Biochemist: A phenylalanine sits at the end of a strand in our target, a ubiquitin-like domain-containing protein from Erythranthe guttata, and a nanobody is modelled against it.

The target sequence is MAAAGAQRVKEEKSEIIILNIQYNETGGQKYSFSTFTDVPLKEIFRKFCNNQDLIYGSIRFMIDGDRIRETQTPRDLKLEDGDLIDAFNDQIGGGCW

The starting nanobody is QVQLQESGGGLVQAGGSLRLSCAASGTIFPDDIMGWYRQAPGKERELVAGIFDTTSRYYADSVKGRFTISRDNAKNTVYLQMNSLKPEDTAVYYCAVVTVVGIPNPPPKNYWGQGTQVTVSS

Computed backbone of the complex, before any changes:
Amino acid sequence: MAAAGAQRVKEEKSEIIILNIQYNETGGQKYSFSTFTDVPLKEIFRKFCNNQDLIYGSIRFMIDGDRIRETQTPRDLKLEDGDLIDAFNDQIGGGCW
Amino acid sequence: QVQLQESGGGLVQAGGSLRLSCAASGTIFPDDIMGWYRQAPGKERELVAGIFDTTSRYYADSVKGRFTISRDNAKNTVYLQMNSLKPEDTAVYYCAVVTVVGIPNPPPKNYWGQGTQVTVSS
């Protein structure tokens, strides 16, 4: 059994994760959000859009060049604390189309 | 500083109901994300339910239709109504609050309760 202070098991999982969203329209400023690792990212994306007075459907969210689907969770994408999500205006426009 | 206190756990027969409460002391904003996790013996902790705003809720597939999360902002309290309980629901249930952190980026304000035991006898 590991001695006091050893934390091997804790390194594997985090129930809560901190993610950064960078929105090019604000000069690249990063906005930090905490969320549950098993909850779809759309919940944080909705909060980001509301905080920035943006229409949720008008923003594309990307990581490593790939669009994030709204049903994906941080665990699905194997995200780690501090990971960066890029936000761009969608060319189709905000949900009206 | 926020402190969370769970209550309402206990022993109940299968098919029964329990209502868990999580009272928060300190400042909690209406936009803060609140949720319930559970951990059964020998299993990993799993998110059971989360509440994100007035209309947005998350439920694990294993509890959909049986559990309902709700929030009373006037009392700084979140509830988990657990109906049609099964022995598989036996676990320690933990309340959590997850805050939005702006820039400059201070450490996230993530708060956990000490847990309340729920035991469902067959």
């Amino acid at each position: 059994m590991a001695a006091a202070g050893a934390q091997r098991v804790k390194e594997e999982k985090s129930e809560i994760i901190i993610l950064n969203i960078q929105y090019n329209e604000t000069g690249g400023q990063k906005y930090s959000f905490s969320t549950f690792t098993d909850v779809p990212l759309k919940e944080i994306f909705r909060k980001f859009c509301n905080n920035q007075d943006l229409i949720y459907g008008s923003i594309r969210f990307m990581i490593d060049g790939d669009r994030i689907r709204e049903t994906q969770t941080p665990r699905d994408l194997k995200l780690e604390d501090g990971d960066l999500i890029d936000a761009f205006n969608d060319q189709i426009g905000g949900g009206c189309w | 500083q926020v402190q969370l206190q769970e209550s309402g756990g206990g022993l109940v027969q299968a098919g029964g109901s329990l209502r868990l409460s999580c009272a928060a002391s300190g400042t909690i904003f209406p936009d803060d994300i609140m949720g319930w996790y559970r951990q059964a013996p020998g299993k990993e902790r799993e998110l059971v339910a989360g509440i994100f705003d007035t209309t947005s809720r998350y439920y694990a597939d294993s509890v959909k239709g049986r559990f309902t999360i709700s929030r009373d902002n006037a009392k700084n309290t979140v509830y988990l109504q657990m109906n049609s309980l099964k022995p598989e629901d036996t676990a320690v249930y933990y309340c959590a609050v997850v805050t939005v952190v702006g820039i400059p980026n201070p450490p996230p304000k993530n708060y956990w309760g000490q847990g309340t035991q729920v035991t469902v006898s067959s």

Structural biologist: That is target F36, numbering sequentially along each chain rather than by an antibody scheme. All structures and binding effects here are computed, not measured, and may be mistaken. Each design alters the parent, the best nanobody so far.

Biochemist: Take G35T with G102K. These nanobody glycines graze target F36 and S32, respectively. Is predicted binding up, down or flat?

Structural biologist: Down, with no reliable pose, so the parent stays. Either site may lack room for the new side chain.

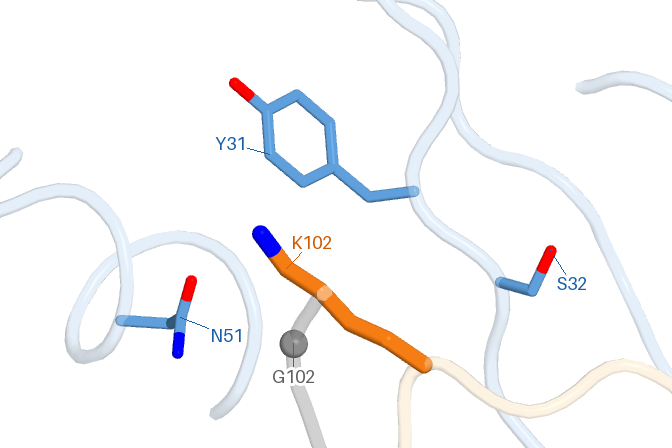
G102K near target Y31, S32 and N51, with the old residue gray, the new orange and the target blue. Each close-up shows one of several predicted models, with close polar atoms joined by dashes; the text follows the consensus of the predictions, so the two can differ.

Biochemist: Are S56N and G102V a predicted upgrade? S56 in CDR2 hydrogen-bonds to target E43, and G102 in CDR3 brushes target S32.

Structural biologist: A sideways move, and not kept. The asparagine loses that bond, and the valine only skims target Y31, S32, N51 and Q52.

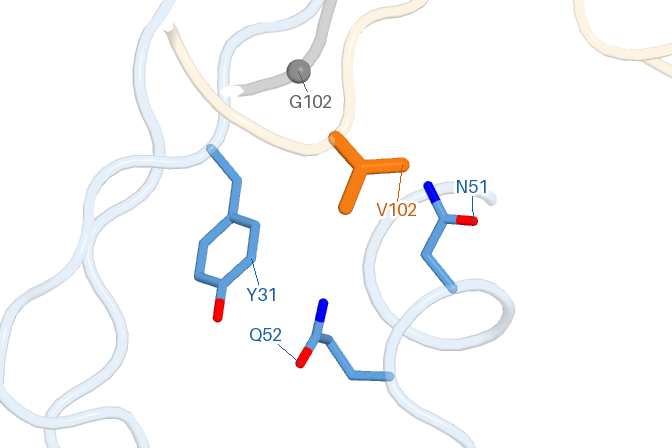
G102V beside target Y31, N51 and Q52.

Biochemist: In CDR3, V100 rests on target F33 and K47, V101 on S32, and P108 on I18. Is modelled binding preserved with V100L, V101P and P108A?

Structural biologist: No, it's reduced, and the pose is uncertain. Proline removes a backbone NH, which could hinder pairing with the target's strand.

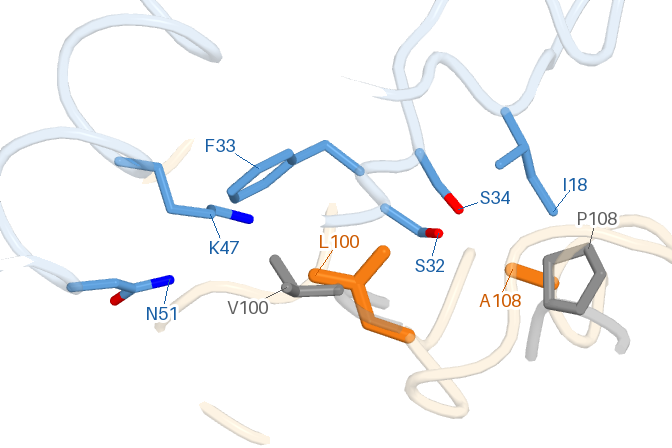
V100L and P108A among target I18, F33 and K47.

Biochemist: From those same contacts, are V100A, V101M and P108L predicted to be beneficial?

Structural biologist: Yes, and this becomes the parent. The alanine keeps target K47, the methionine touches lightly, and the leucine covers target I18, S32 and F33. Nanobody T99 and I103 gain backbone-to-backbone bonds with target S34 and S32. CDR3 may now lie better along the strand, though the three substitutions share the credit.

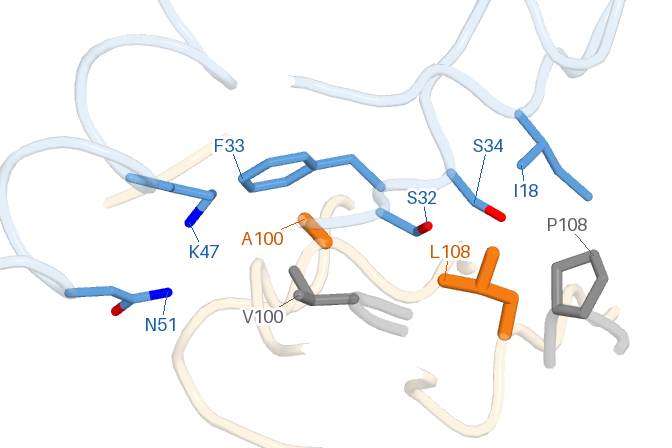
P108L and V100A with target I18, S32, F33 and K47.

Biochemist: Which way does predicted binding go with G35E, L108V and N110Q? G35 grazes target F36, L108 covers that I18 patch, and N110 lies against target I16.

Structural biologist: Far down, with no trustworthy pose. A charge beside the target's phenylalanine could be costly, as could shortening the leucine.

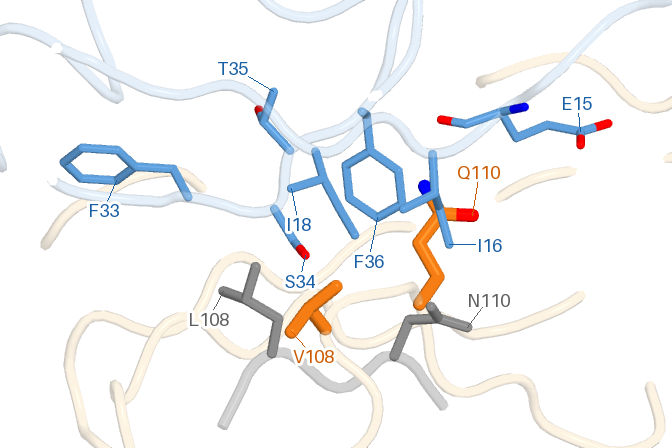
L108V and N110Q, overlaid on the parent's pose, near target I16, I18 and F33.

Biochemist: Do T99P, I103P and N110R upgrade the prediction? T99 and I103 pair with the backbone of target S34 and S32, and N110 contacts target I16.

Structural biologist: Yes, giving a new parent in a shifted pose. The arginine bonds to the target's I16 backbone, leans on I18 and forms a salt bridge with D81. P99 still bonds to target S34, while P103 makes only glancing contact. Nanobody I33 gains target I16, S34 and T35. The prolines may stiffen the loop usefully.

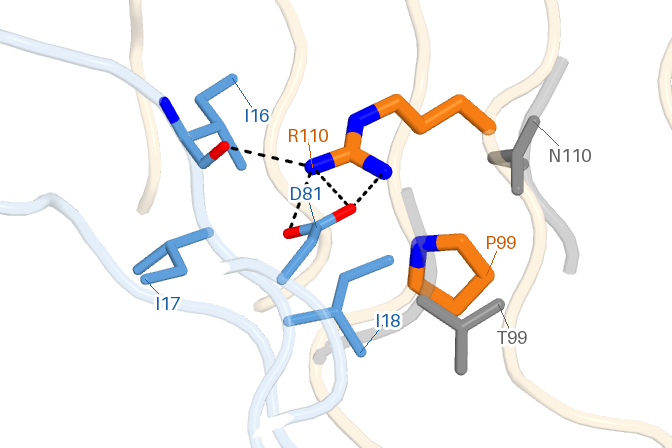
N110R and T99P with target I16, I18 and D81, the earlier nanobody overlaid on the new pose.

Biochemist: Does modelled binding survive T54S, P99V and A100T? T54 has no lasting contact, while P99 and A100 both bond to target S34.

Structural biologist: It's greatly reduced. The bonds persist and the threonine reaches target K47, but the pose moves, and nanobody I33, Y37 and Y58 lose contacts around target S14 to I16. Two beta-branched residues may reshape the loop.

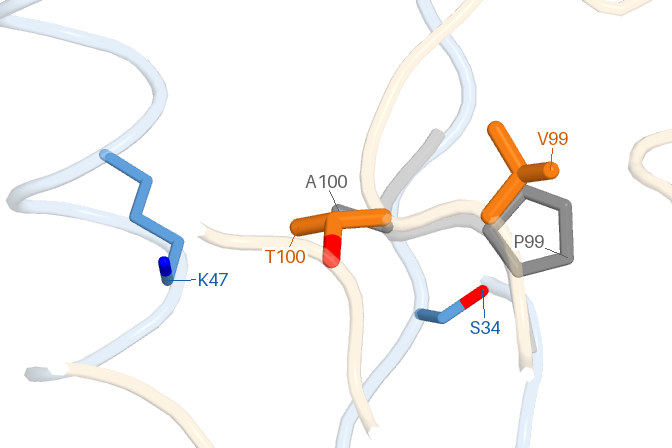
A100T and P99V with target S34 and K47, the parent overlaid on the new pose.

Biochemist: Y58 lies on target S14 and F36, P103 skims K30 to S32, and R110 bridges to D81. Are Y58W, P103E and R110Q expected to help?

Structural biologist: No, they're strongly detrimental. The tryptophan moves to target V39 and P40, the glutamate finds no partner, and the glutamine merely rests on target I16. Several starting contacts return, suggesting a slide toward the earlier arrangement.

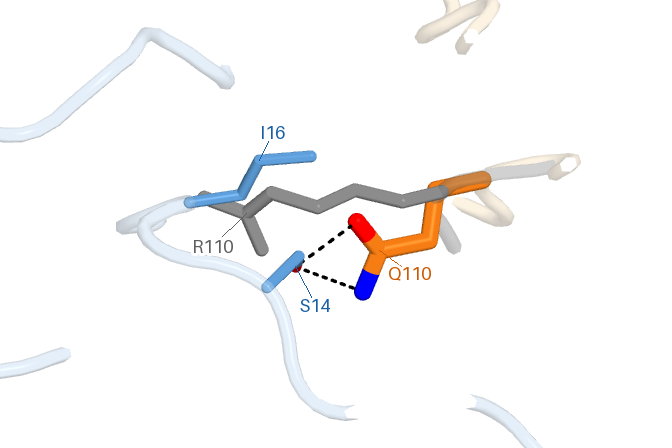
R110Q near target S14 and I16, the parent overlaid on the new pose.

Biochemist: Up, down or flat for V98I, G102Y and R110K? V98 sits on target I16, I18 and S34, G102 pairs with the S32 backbone, and R110 reaches D81.

Structural biologist: Sharply down in the prediction, without a dependable pose. Lysine retains the charge, so charge alone doesn't rescue this combination. Added bulk at 98 or 102 may crowd the strand.

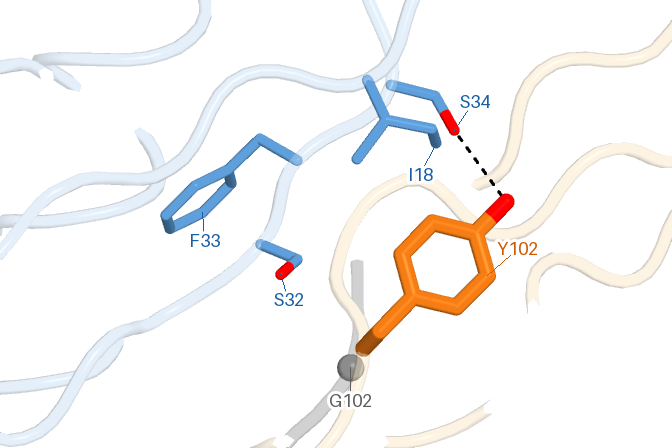
G102Y near target I18, S32, F33 and S34.

Biochemist: Would A100Y, P104Q and L108Y be an upgrade? A100 pairs with target S34, P104 touches K30 and Y31, and L108 covers I18, S32 and F33.

Structural biologist: A large predicted downgrade, and the pose is unresolved. Two tyrosines probably overfill the space along the strand.

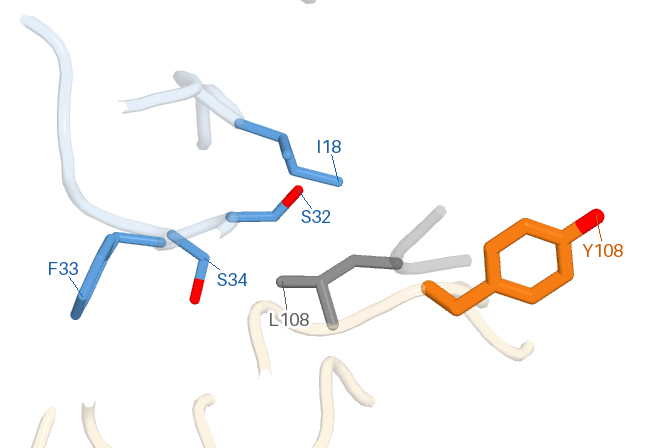
L108Y, overlaid on the parent's pose, near target I18, S32 and F33.

Biochemist: Is predicted binding preserved with T54G and P104N? T54 has no stable partner, and P104 lies against target K30 and Y31.

Structural biologist: Preserved and improved, so both carry forward. Asparagine has the backbone NH that proline lacks, and it pairs with target K30, plausibly extending the strand pairing. The glycine stays out of contact, but neighbouring D53 gains a salt bridge to target K47.

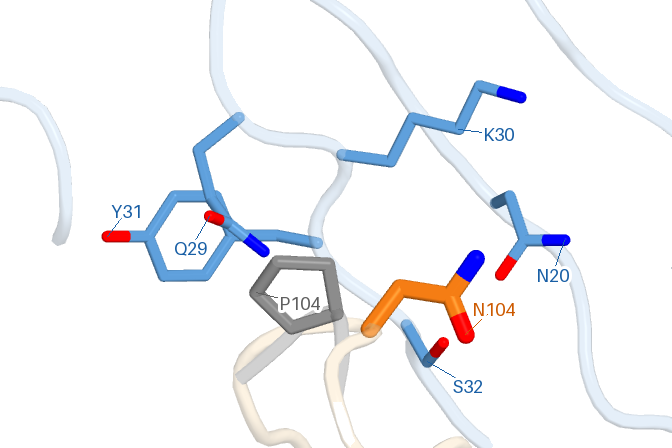
P104N beside target K30, Y31 and S32.

Biochemist: Are F52T, N104T and P106S beneficial? F52 rests on target F36, N104 pairs with target K30, and P106 has no regular contact.

Structural biologist: Detrimental, by the prediction. T52 hardly reaches target F36, and nanobody D53 loses its salt bridge. T104 keeps the backbone bond and adds target N20 and Y31, while S106 stays free. No single culprit is evident.

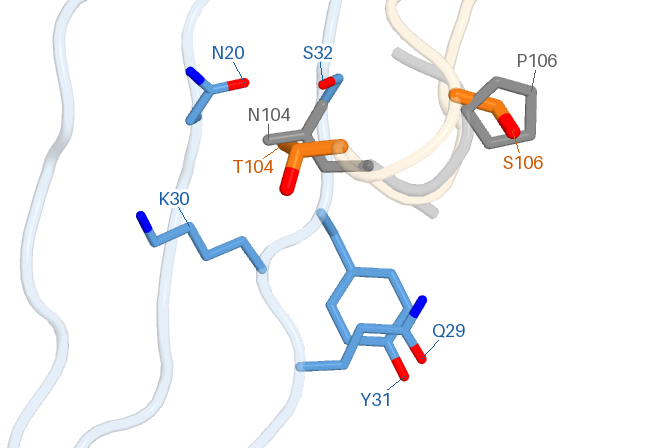
N104T and P106S with target N20, K30 and Y31.

Biochemist: What about F52T with Y58V: up, down or flat? The old rings lie on target F36 and S14, respectively.

Structural biologist: Predicted binding is up, making this the parent. Both smaller residues contact target F36, and V58 and framework L47 touch target S14, although D53's bridge goes. CDR2 may settle closer, and the effect of F52T apparently depends on its companions.

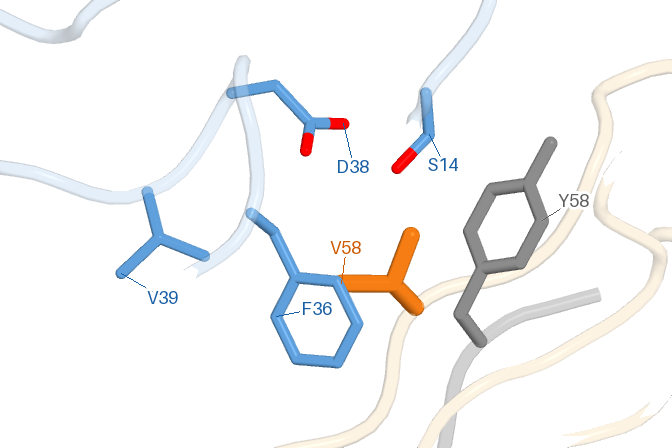
Y58V near target S14, F36, D38 and V39.

Biochemist: Are V58A, A100S and M101W a predicted upgrade? V58 touches target S14 and F36, A100 pairs with S34, and M101 lies across F33, K47 and N51.

Structural biologist: A sideways move, so the parent stands. The alanine loses target S14, the serine adds a bond to target K47, and the tryptophan trades K47 for Y31. Gains and losses may cancel.

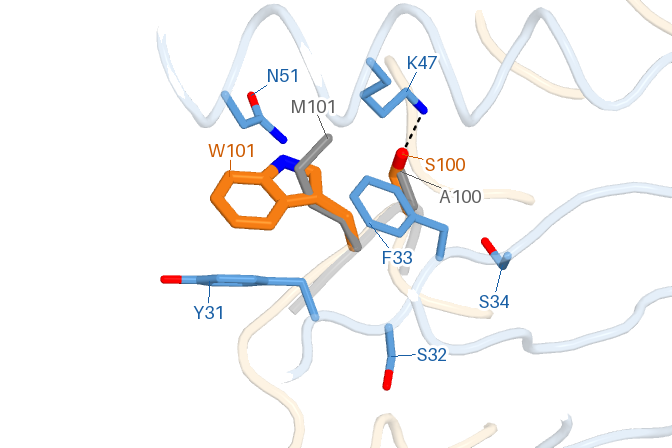
M101W and A100S among target Y31, F33, K47 and N51.

Biochemist: Is modelled binding preserved with I28S and M34V in CDR1? Neither old residue consistently touches the target.

Structural biologist: It's improved, and both are kept. S28 remains free and V34 just brushes target F36. Nanobody T52 gains a hydrogen bond to target E43, and D53 regains K47. Any effect is probably indirect, through loop positioning.

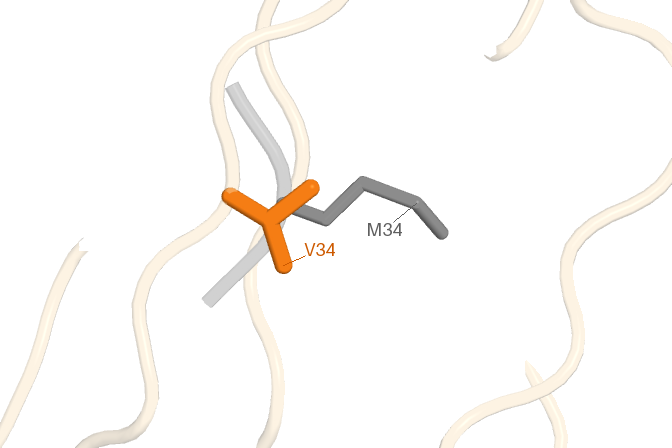
M34V, with no target residue close enough to draw.

Biochemist: Are A100I, G102K and N104Q expected to be beneficial? The old residues pair with the backbone of target S34, S32 and K30, and N104 also bonds to S32.

Structural biologist: No, detrimental. The isoleucine loses contact, and the glutamine drops the S32 bond, though it and the lysine keep their backbone pairing. Bulk at 100 again seems unwelcome.

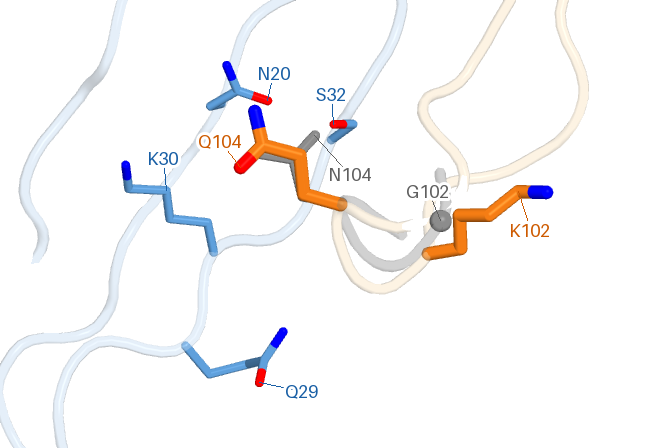
N104Q and G102K with target N20, K30 and S32.

Biochemist: Where does predicted binding go with F29I, T55G and P106S? None of the old residues holds a target contact.

Structural biologist: It's flat, so they're dropped. Only the serine grazes target S32. Pairing with target K30 passes from nanobody N104 to N105, perhaps an even exchange.

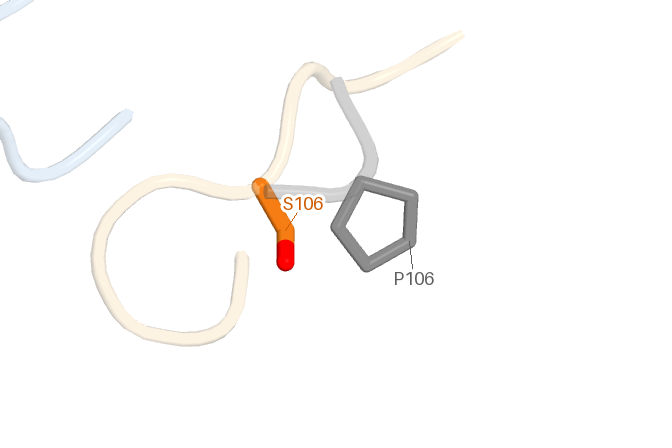
P106S, with no target residue within drawing range.

Biochemist: Are S56V, N104Y and R110Y an upgrade? S56 touches target V39 and bonds to E43, N104 bonds to K30 and S32, and R110 engages I16, I18 and D81.

Structural biologist: A sideways move in the prediction, and not kept. The valine retains target V39, Y104 keeps K30 and adds N20, and Y110 rests on I16. The bonds from these positions to target E43, S32 and D81 vanish, so they appear replaceable, perhaps by nonpolar packing.

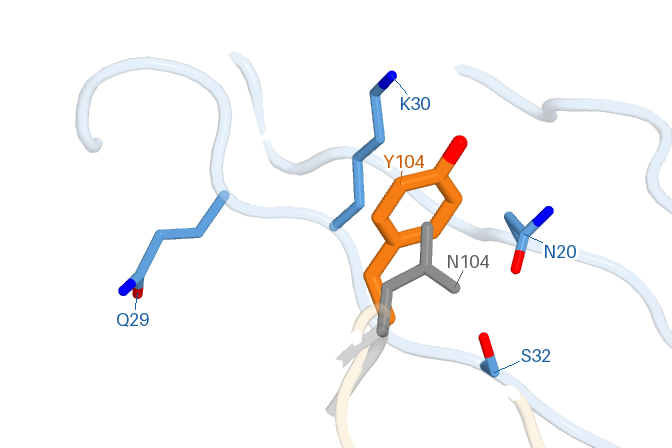
N104Y beside target N20, K30 and S32.

Biochemist: Which design is best overall?

Structural biologist: The one that adds I28S and M34V, with a confidently modelled interface and far better predicted binding than the start.

Its sequence is QVQLQESGGGLVQAGGSLRLSCAASGTSFPDDIVGWYRQAPGKERELVAGITDGTSRVYADSVKGRFTISRDNAKNTVYLQMNSLKPEDTAVYYCAVVPAMGPNNPPLKRYWGQGTQVTVSS

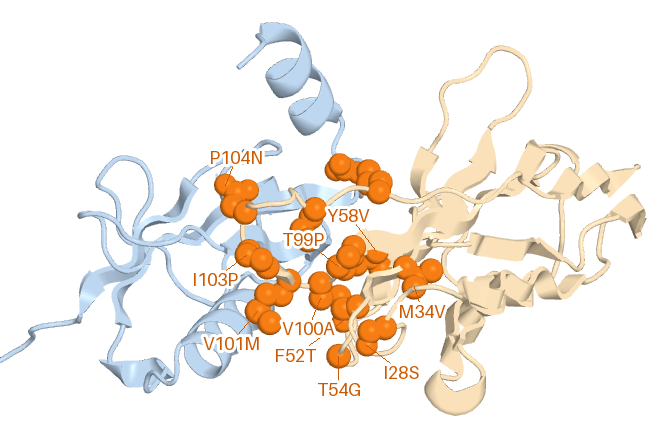
The final complex, target pale blue and nanobody pale orange, with side chains that differ from the start as orange spheres.

Biochemist: What does this target want from a binder?

Structural biologist: The predictions favor a CDR3 that pairs with the backbone of target K30, S32 and S34, with proline at 99, alanine or serine at 100, glycine at 102 and a free backbone NH at 104. They favor nonpolar cover for target I16, I18 and F33 from nanobody I33, V98, M101 and L108. Arginine at 110 reaches target D81, though tyrosine is tolerated in one combination. Compact residues at 52 and 58 suit target F36, with T52, S56 and D53 meeting target E43 and K47.

Designs that replace nanobody G35, enlarge 100 beyond serine, put lysine or tyrosine at 102, or move away from L108 all fare worse in the predictions. Those are the things to avoid, bearing in mind that every substitution comes with others.